A tyrosine was the landmark of this site. It stood in a loop of the target, flanked by methionines, and offered a binder both a flat aromatic face and a polar hydroxyl group. Around it lay more loops, with exposed backbone, small nonpolar residues and a single glutamate. The target was a YtkA-like domain-containing protein from Oceanospirillales, and the binder was a minibinder of 83 residues. Every structure and every verdict on binding below came from computer prediction; nothing was measured in a laboratory.

Target sequence: MFSLPSAEAPGIASNCNLNDKSCTVHMGEVSLTLDIQPRPASSMAPLNYQVSIVGARASNVMISLQGSEMYMGINQTPLTAVESKPGVFSGQGELAVCTTGEMLWRLTVSAETTAGPLNTWFEFRAK

Starting binder sequence: DLEILIERIYQFREYVIRAIRLLRRKIRRVIRNIRNGHDDDETEELIRQIIRQIRILLRLIRNFRRYVRIELRRIIRRILRNQ

Predicted starting complex, target first:
Amino acid sequence: MFSLPSAEAPGIASNCNLNDKSCTVHMGEVSLTLDIQPRPASSMAPLNYQVSIVGARASNVMISLQGSEMYMGINQTPLTAVESKPGVFSGQGELAVCTTGEMLWRLTVSAETTAGPLNTWFEFRAK
Amino acid sequence: DLEILIERIYQFREYVIRAIRLLRRKIRRVIRNIRNGHDDDETEELIRQIIRQIRILLRLIRNFRRYVRIELRRIIRRILRNQ
């Protein structure tokens, strides 16, 4: 029944850059892959999310978006299952304008799965 | 707790002021483009970006105000409990 605290969350290690490629997190036999488009991420266009969850059936897949260095309120987006692709969820989000050139964002993915609740996070920079 | 909330309010207010300044500069750029006869696809895209960013900023302000209200109530309840 445990969710890891955000400081201990099994998020992406520093070596995966979402602006370059999709990123995968393994949590036991369950894996979660996040892709964001367009690349590089920008506040000048909507940000499209695609989450793929393998190893368990998932529901209530949510993305939460927060500035890593400044609290800006919570921007939560439920993701919708993609009919033609089992285990794949998509949605769209929005980044606030960056007043200092570039911001570090924290994106948290949460889901209910047949293997228990999932909660993992990623960081990425955007202009 | 109260000190953290005040710092977050200050930081968010500073961000909003800077964001409004950036939007004003973009609006002036659009006006200049139209005045100079450059009302083209690039100018139309700038207009869409400005409108989108205003909507996002208003949503952020709403969400932050709700956060402040919730947090302030929690802090006040804690203070009253300690009397």
């Amino acid at each position: 029944m445990f969710s890891l605290p955000s400081a201990e969350a099994p998020g992406i290690a520093s070596n995966c850059n979402l602006n370059d490629k999709s990123c995968t997190v393994h949590m036991g036999e369950v894996s979660l892959t996040l892709d964001i488009q367009p690349r590089p991420a920008s506040s000048m266009a909507p940000l499209n999310y695609q989450v793929s969850i393998v190893g368990a059936r998932a529901s209530n897949v949510m993305i939460s978006l927060q500035g890593s260095e400044m609290y800006m309120g919570i921007n939560q987006t439920p993701l919708t299952a993609v009919e033609s692709k089992p285990g794949v969820f998509s949605g769209q989000g929005e980044l606030a304008v960056c007043t200092t050139g570039e911001m570090l964002w924290r994106l948290t993915v949460s889901a209910e799965t047949t293997a228990g609740p999932l909660n993992t996070w990623f960081e990425f920079r955007a202009k | 707790d109260l000190e953290i909330l005040i710092e977050r309010i200050y930081q968010f207010r500073e961000y909003v002021i800077r964001a409004i300044r950036l939007l004003r500069r973009k609006i002036r750029r659009v006006i200049r483009n139209i005045r100079n006869g450059h009302d083209d696809d690039e100018t139309e895209e700038l207009i869409r970006q400005i409108i989108r960013q205003i909507r996002i900023l208003l949503r952020l302000i709403r969400n932050f105000r709700r956060y402040v209200r919730i947090e302030l109530r929690r802090i006040i309840r804690r203070i009253l409990r300690n009397q």

The landmark was the target's Tyr71, between Met70 and Met72. Two binder helices covered the site. In the starting model, helix 1 placed Arg8, Gln11, Phe12 and Tyr15 along the methionine and tyrosine loop, with Arg18 and Leu22 at the target's Thr99. Helix 2 placed Arg52 and Gln53 at the target's Ser43 to Pro46 loop, Arg55 and Arg59 at its Glu94, Leu60 at its Ala96, and Asn63, Phe64 and Tyr67 near its Ile74 and Tyr71. Each mutant was compared with the template, meaning the best design so far.

The first mutant carried two helix 1 mutations, arginine 18 to aspartate and leucine 22 to valine. Arg18 had hydrogen-bonded to the target's Thr99 and packed against it, and Leu22 had leaned on the same threonine. Predicted binding was essentially unchanged, so the template stayed as it was. Asp18 still met Thr99 but without the hydrogen bond, while Val22 moved to the target's Val97. Perhaps that hydrogen bond, at the end of the interface, contributed little.

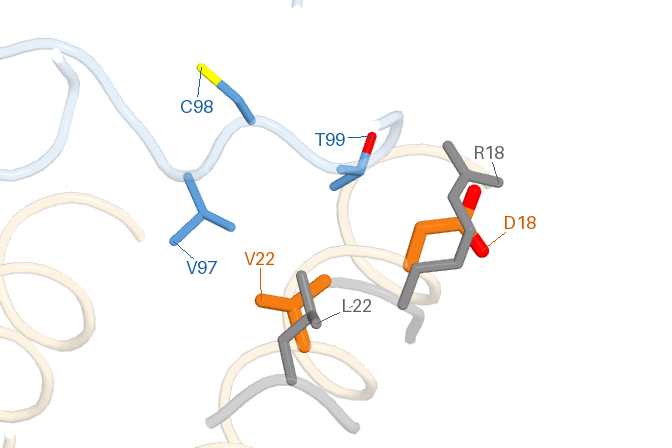
Close-up of leucine 22 to valine and arginine 18 to aspartate, with the old side chains in gray, the new ones in orange and the target's Val97, Cys98 and Thr99 in blue. Dashes in these pictures mark polar contacts in a single prediction; the description keeps to bonds found in a majority of the models.

The next mutant had one mutation, phenylalanine 64 to histidine, on helix 2. Phe64 had packed against the target's Tyr71. Predicted affinity rose, and the histidine was carried forward into a new template. His64 kept the packing and added a hydrogen bond to Tyr71. A likely reason is that histidine is both aromatic and polar, so it could suit both sides of tyrosine's character.

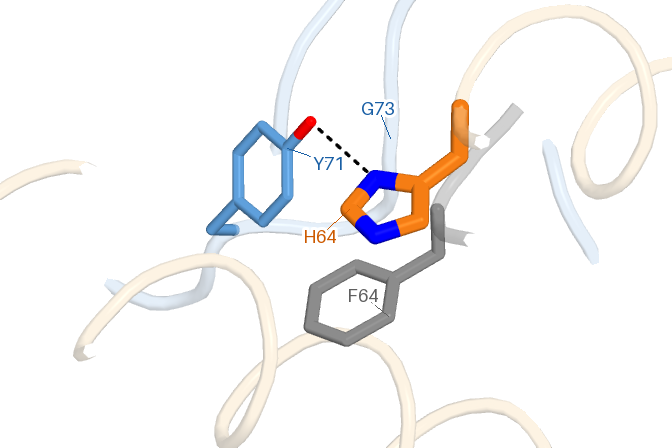
Close-up of phenylalanine 64 to histidine beside the target's Tyr71 and Gly73.

Three mutations then came together: arginine 8 to lysine, arginine 52 to leucine and histidine 64 to tyrosine. In the template, Arg8 touched the target's Leu4 and Tyr71. Arg52 hydrogen-bonded to the backbone of Ser43 and Met44 and packed on Met44 and Ala45, and His64 held Tyr71. The mutant was computed to be unfavorable, and the template was kept. Lys8 had no steady contact, Leu52 kept only Met44, and Tyr64 turned to the target's Met72 and Gly73. Leucine cannot hydrogen-bond through its side chain, which may have mattered, but the three effects could not be separated.

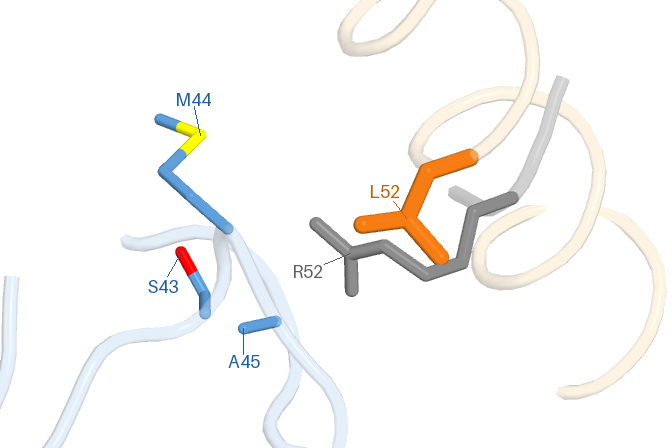
Close-up of arginine 52 to leucine near the target's Ser43, Met44 and Ala45.

The following mutant paired asparagine 63 to aspartate with histidine 64 to tyrosine. Asn63 had packed on the target's Phe2 and hydrogen-bonded to the backbone of Ile74; His64 had bonded to and packed on Tyr71. Predicted binding was reduced, and the template stood. The model did not place either new side chain reliably, so there were no contacts to explain the result. Aspartate did bring a negative charge to a spot next to nonpolar residues, which is one possible cost.

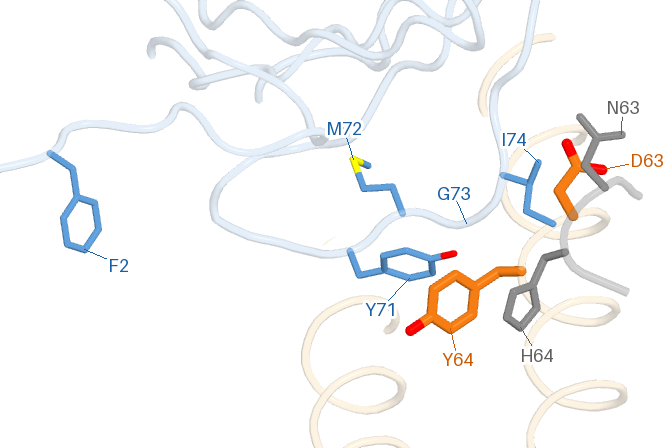
Close-up of histidine 64 to tyrosine and asparagine 63 to aspartate near the target's Phe2, Tyr71, Met72, Gly73 and Ile74.

Two neighbors in the middle of helix 2 changed next: arginine 59 to isoleucine and leucine 60 to proline. Arg59 had formed a salt bridge with the target's Glu94, and Leu60 had packed on Asn75 and Ala96. The modelled interface deteriorated badly, and neither mutation was kept. Again the new residues could not be placed with confidence. Proline disrupts helices, and isoleucine has no charge to offer a glutamate, so either mutation could plausibly have done harm.

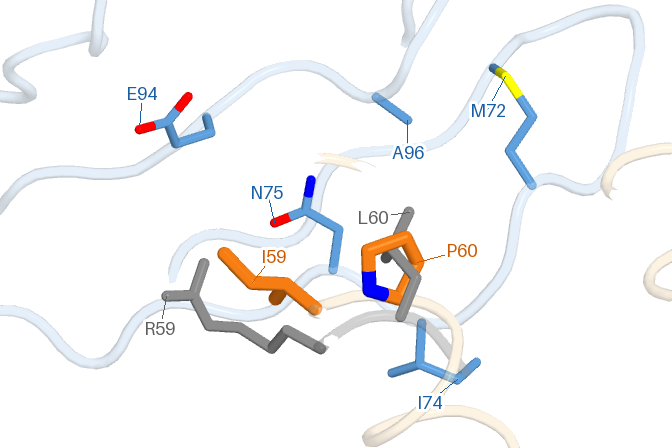
Close-up of leucine 60 to proline and arginine 59 to isoleucine near the target's Met72, Ile74, Asn75, Glu94 and Ala96.

Positions 63 and 64 were then changed to other residues, asparagine 63 to glutamine and histidine 64 to valine. The template's Asn63 met the target's Phe2 and the backbone of Ile74, and its His64 met Tyr71. Predicted affinity fell, and the template remained. Gln63 kept the backbone hydrogen bond but not Phe2. Val64 still packed on Tyr71 but had lost the hydrogen bond, as expected of a side chain with no polar group. That loss may explain part of the drop.

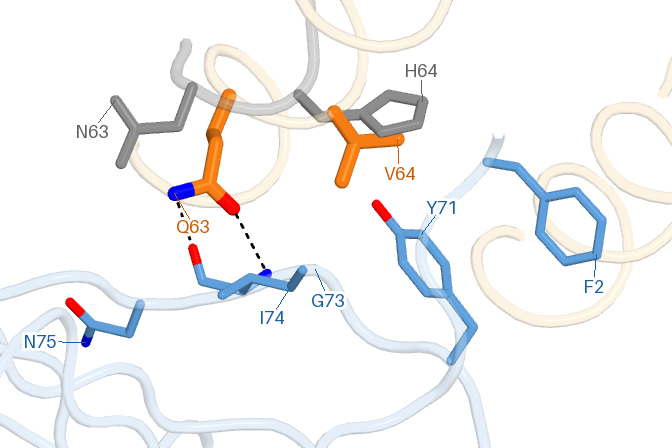
Close-up of asparagine 63 to glutamine and histidine 64 to valine near the target's Phe2, Tyr71, Gly73, Ile74 and Asn75.

Another triple mutant followed on helix 2: arginine 52 to tryptophan, glutamine 53 to histidine and isoleucine 56 to valine. Arg52 had hydrogen-bonded to the backbone of the target's Ser43 and Met44 while packing on Met44 and Ala45; Gln53 had touched Val97, and Ile56 had touched Glu94. Predicted binding was improved, and all three mutations entered the template. Trp52 kept the bond to Ser43 and spread over Met44, Ala45 and Pro46. His53 and Val56 kept their old partners. Tryptophan's large nonpolar surface probably suited this loop, though no mutant tested it alone.

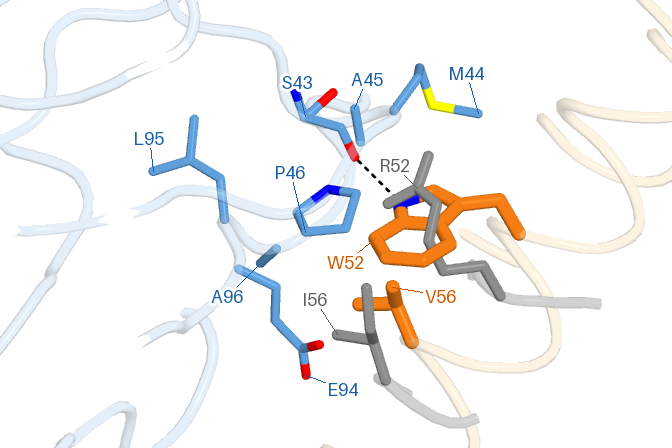
Close-up of arginine 52 to tryptophan and isoleucine 56 to valine near the target's Ser43, Met44, Ala45, Pro46, Glu94, Leu95 and Ala96.

A single mutation came next, arginine 8 to glutamate, reversing the charge at the start of helix 1. Arg8 had packed on the target's Tyr71. The predicted affinity barely moved, and the template kept its arginine. Glu8 packed on Tyr71 as well. Since tyrosine is normally uncharged, the sign of the charge beside it may have mattered little.

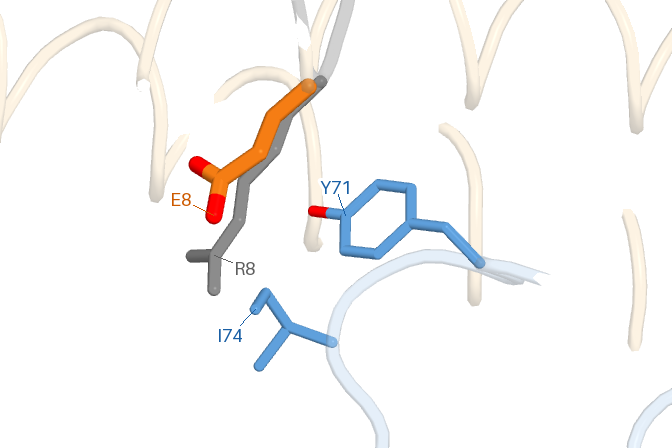
Close-up of arginine 8 to glutamate near the target's Tyr71 and Ile74.

Further along helix 1, arginine 18 to isoleucine was also tested alone. In this template Arg18 packed on the target's Thr99 without a hydrogen bond. The modelled interface was about as good as before, and the mutation was not adopted. Ile18 packed on the same threonine, whose side chain has a methyl group as well as a hydroxyl, so a nonpolar partner was plausibly acceptable.

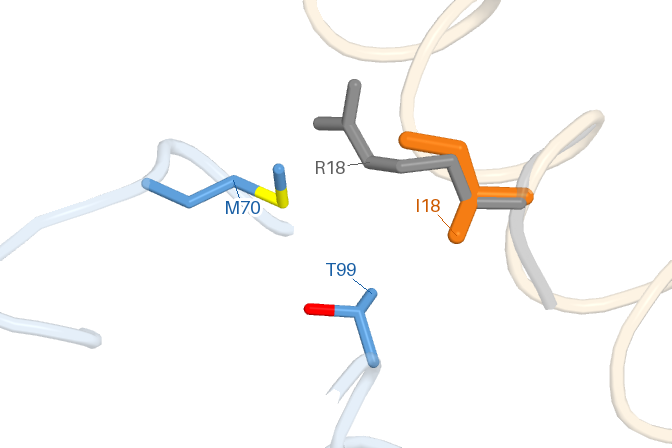
Close-up of arginine 18 to isoleucine near the target's Met70 and Thr99.

The next mutant combined tyrosine 15 to valine, histidine 53 to tryptophan and arginine 59 to histidine. Tyr15 had packed on the target's Met72 and Thr99 and hydrogen-bonded to the backbone of Val97; His53 had packed on Val97, and Arg59 had paired with Glu94. This mutant was computed to be unfavorable, and the template was retained. The whole pose shifted. Val15 kept only Met72, Trp53 reached Met44 as well as Val97, and His59 had no steady contact. Lost polar contacts at 15 and 59 may both have contributed, but the shift blurred the cause.

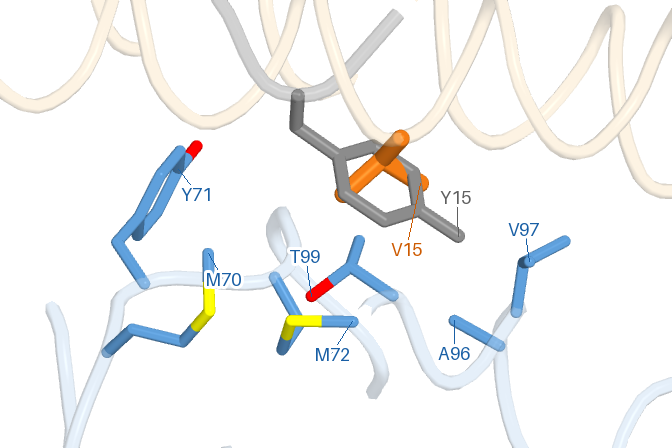
Close-up of tyrosine 15 to valine near the target's Met70, Tyr71, Met72, Ala96, Val97 and Thr99.

Arginine 8 to lysine was next paired with tryptophan 52 to tyrosine. Arg8 had packed on the target's Tyr71; Trp52 had covered Met44, Ala45 and Pro46 and bonded to the backbone of Ser43. Predicted binding was unchanged, and the template stayed. Lys8 still packed on Tyr71. Tyr52 covered the same three loop residues and bonded to the backbone of Ala45 instead. A second large aromatic residue with a polar group probably did much the same job.

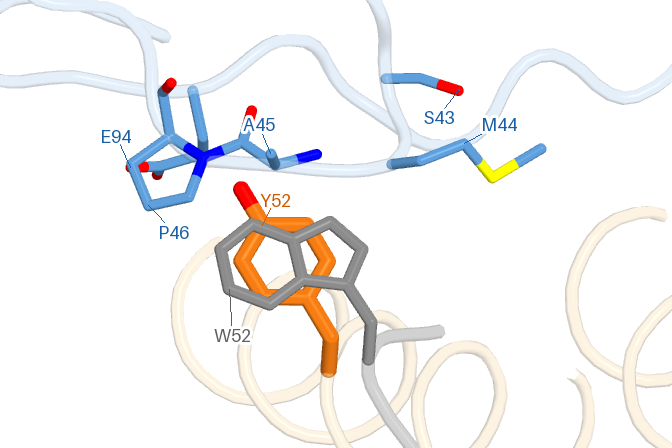
Close-up of tryptophan 52 to tyrosine near the target's Ser43, Met44, Ala45, Pro46 and Glu94.

Then came alanine 19 to glutamine with histidine 64 to tryptophan. Ala19 had only brushed the target's Thr99, whereas His64 had both bonded to and packed on Tyr71. Predicted affinity fell sharply, and the template was kept. Gln19 gained a hydrogen bond to Thr99, but Trp64 made only slight contact with Tyr71 and Met72, and the binder's Phe12 lost Tyr71 and Gly73. Tryptophan may have been too bulky here, although the two mutations were not separated.

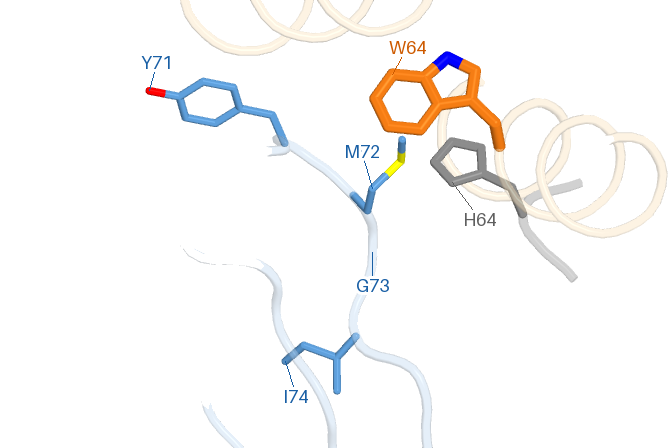
Close-up of histidine 64 to tryptophan near the target's Tyr71, Met72, Gly73 and Ile74.

Another pair joined arginine 18 to threonine and tryptophan 52 to isoleucine. Arg18 had packed on the target's Thr99, and Trp52 on Met44, Ala45 and Pro46, with its bond to the Ser43 backbone. The modelled interface deteriorated, and the template held. Thr18 still packed on Thr99, but Ile52 made only light contact with Met44 and Pro46. Isoleucine is smaller and cannot hydrogen-bond through its side chain, so position 52 was the likelier source of the loss.

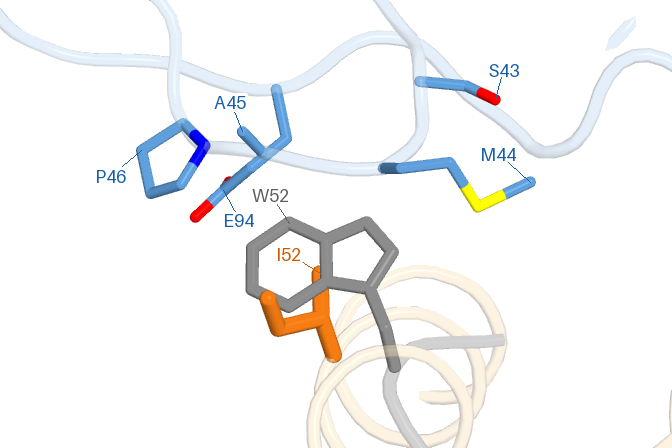
Close-up of tryptophan 52 to isoleucine near the target's Ser43, Met44, Ala45, Pro46 and Glu94.

Arginine 8 to lysine was then examined by itself, with Arg8 packed on the target's Tyr71 as before. Predicted affinity was about level with the template, which did not change. Lys8 packed on Tyr71 too. Both side chains are long and positively charged, so the similarity was unsurprising.

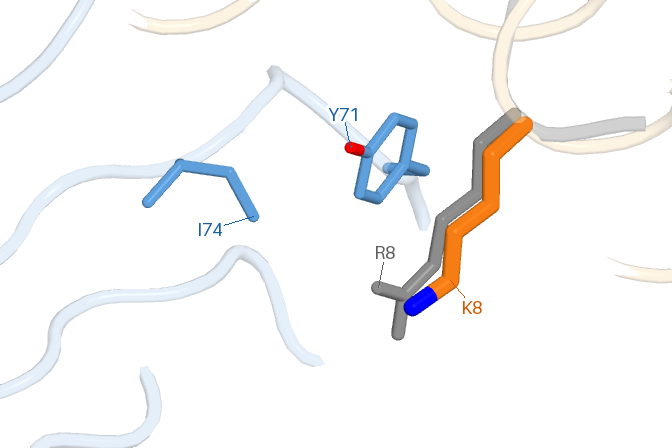
Close-up of arginine 8 to lysine near the target's Tyr71 and Ile74.

A triple mutant changed arginine 8 to asparagine, glutamine 49 to glutamate and tryptophan 52 to arginine. Arg8 had packed on the target's Tyr71, Gln49 on Met44, and Trp52 on Met44, Ala45 and Pro46 while bonding to the Ser43 backbone. Predicted binding was reduced, and the template was kept. Asn8 and Glu49 held their old contacts. Arg52 bonded to the backbone of Met44 but no longer packed on Ala45 or Pro46. The lost nonpolar cover may explain the drop, with some doubt left by the other two mutations.

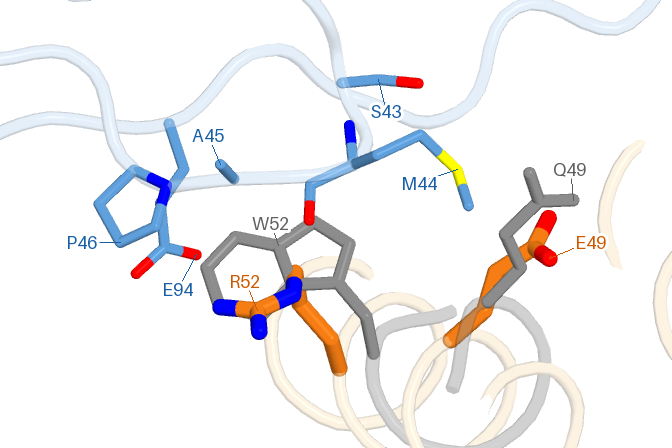
Close-up of tryptophan 52 to arginine and glutamine 49 to glutamate near the target's Ser43, Met44, Ala45, Pro46 and Glu94.

Helix 1 then received arginine 8 to leucine and arginine 18 to tyrosine. These arginines had packed on the target's Tyr71 and Thr99 respectively. The mutant was computed to be unfavorable, and neither mutation was carried forward. Yet Leu8 still packed on Tyr71, and Tyr18 touched Met70 as well as Thr99. The contacts did not explain the loss.

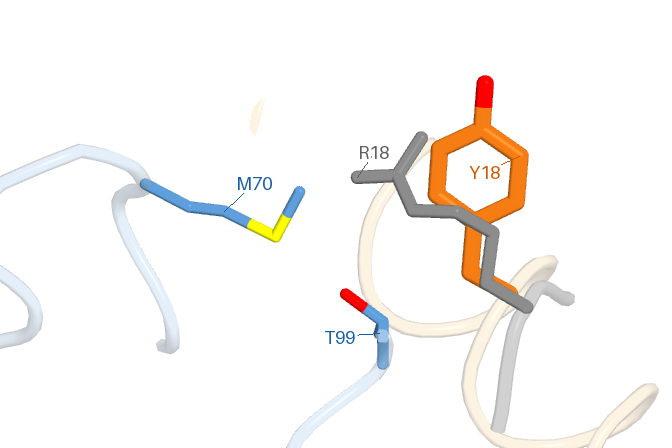
Close-up of arginine 18 to tyrosine near the target's Met70 and Thr99.

The last mutant joined leucine 22 to valine with asparagine 63 to valine. Leu22 had made faint contact with the target's Val97, Cys98 and Thr99, and Asn63 had just grazed Ile74. Predicted affinity rose, and both mutations entered the template. Val22 packed on Thr99 and Val63 on Ile74. A nonpolar side chain against isoleucine is a sensible match, but the gain belonged to the pair, since neither mutation was tested alone in this template.

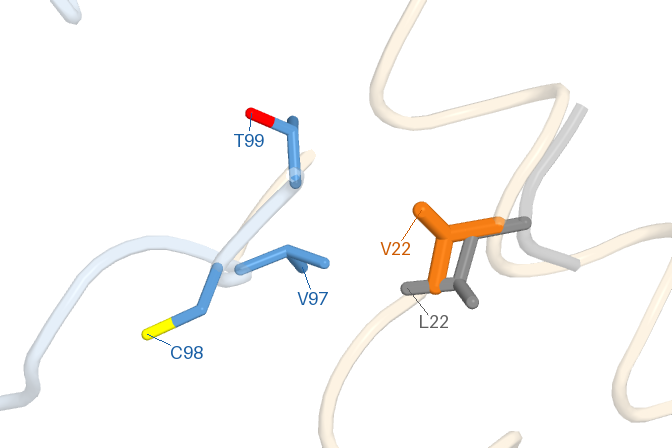
Close-up of leucine 22 to valine near the target's Val97, Cys98 and Thr99.

That mutant was the best design overall, and its predicted binding was far better than the starting binder's. It differed from the start by Val22, Trp52, His53, Val56, Val63 and His64.

Final binder sequence: DLEILIERIYQFREYVIRAIRVLRRKIRRVIRNIRNGHDDDETEELIRQIIWHIRVLLRLIRVHRRYVRIELRRIIRRILRNQ

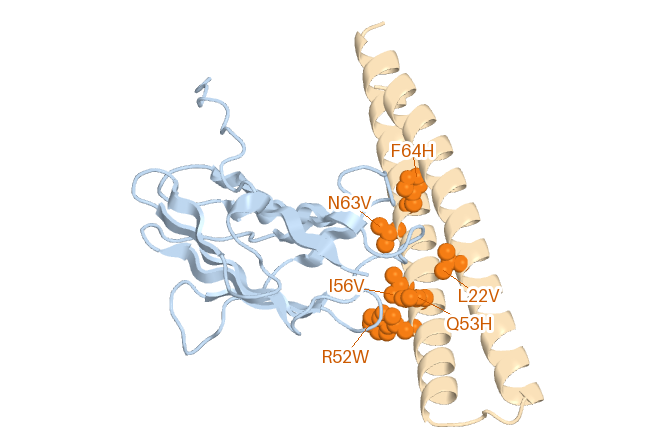
The whole final complex, with the target in pale blue, the binder in pale orange and the side chains that differ from the start as orange spheres.

What, then, did this target want from a binder? At position 64, facing the target's Tyr71, the predictions favored histidine; phenylalanine ranked lower, as did every mutant with tyrosine, valine or tryptophan there, though those came with other mutations. At position 52, over Met44, Ala45 and Pro46, they favored a large aromatic residue with a polar group, tryptophan or tyrosine, over leucine, isoleucine or arginine. At position 63, valine beside Ile74 appeared in a better design, while aspartate and glutamine appeared in worse ones, always with a partner mutation. Arg59 opposite Glu94, Leu60 and Tyr15 seemed best left alone, and a proline inside helix 2 best avoided, though none of these was tested singly. Positions 8 and 18 were forgiving: lysine or glutamate at 8 and isoleucine at 18 changed little, but leucine at 8 together with tyrosine at 18 did not pay.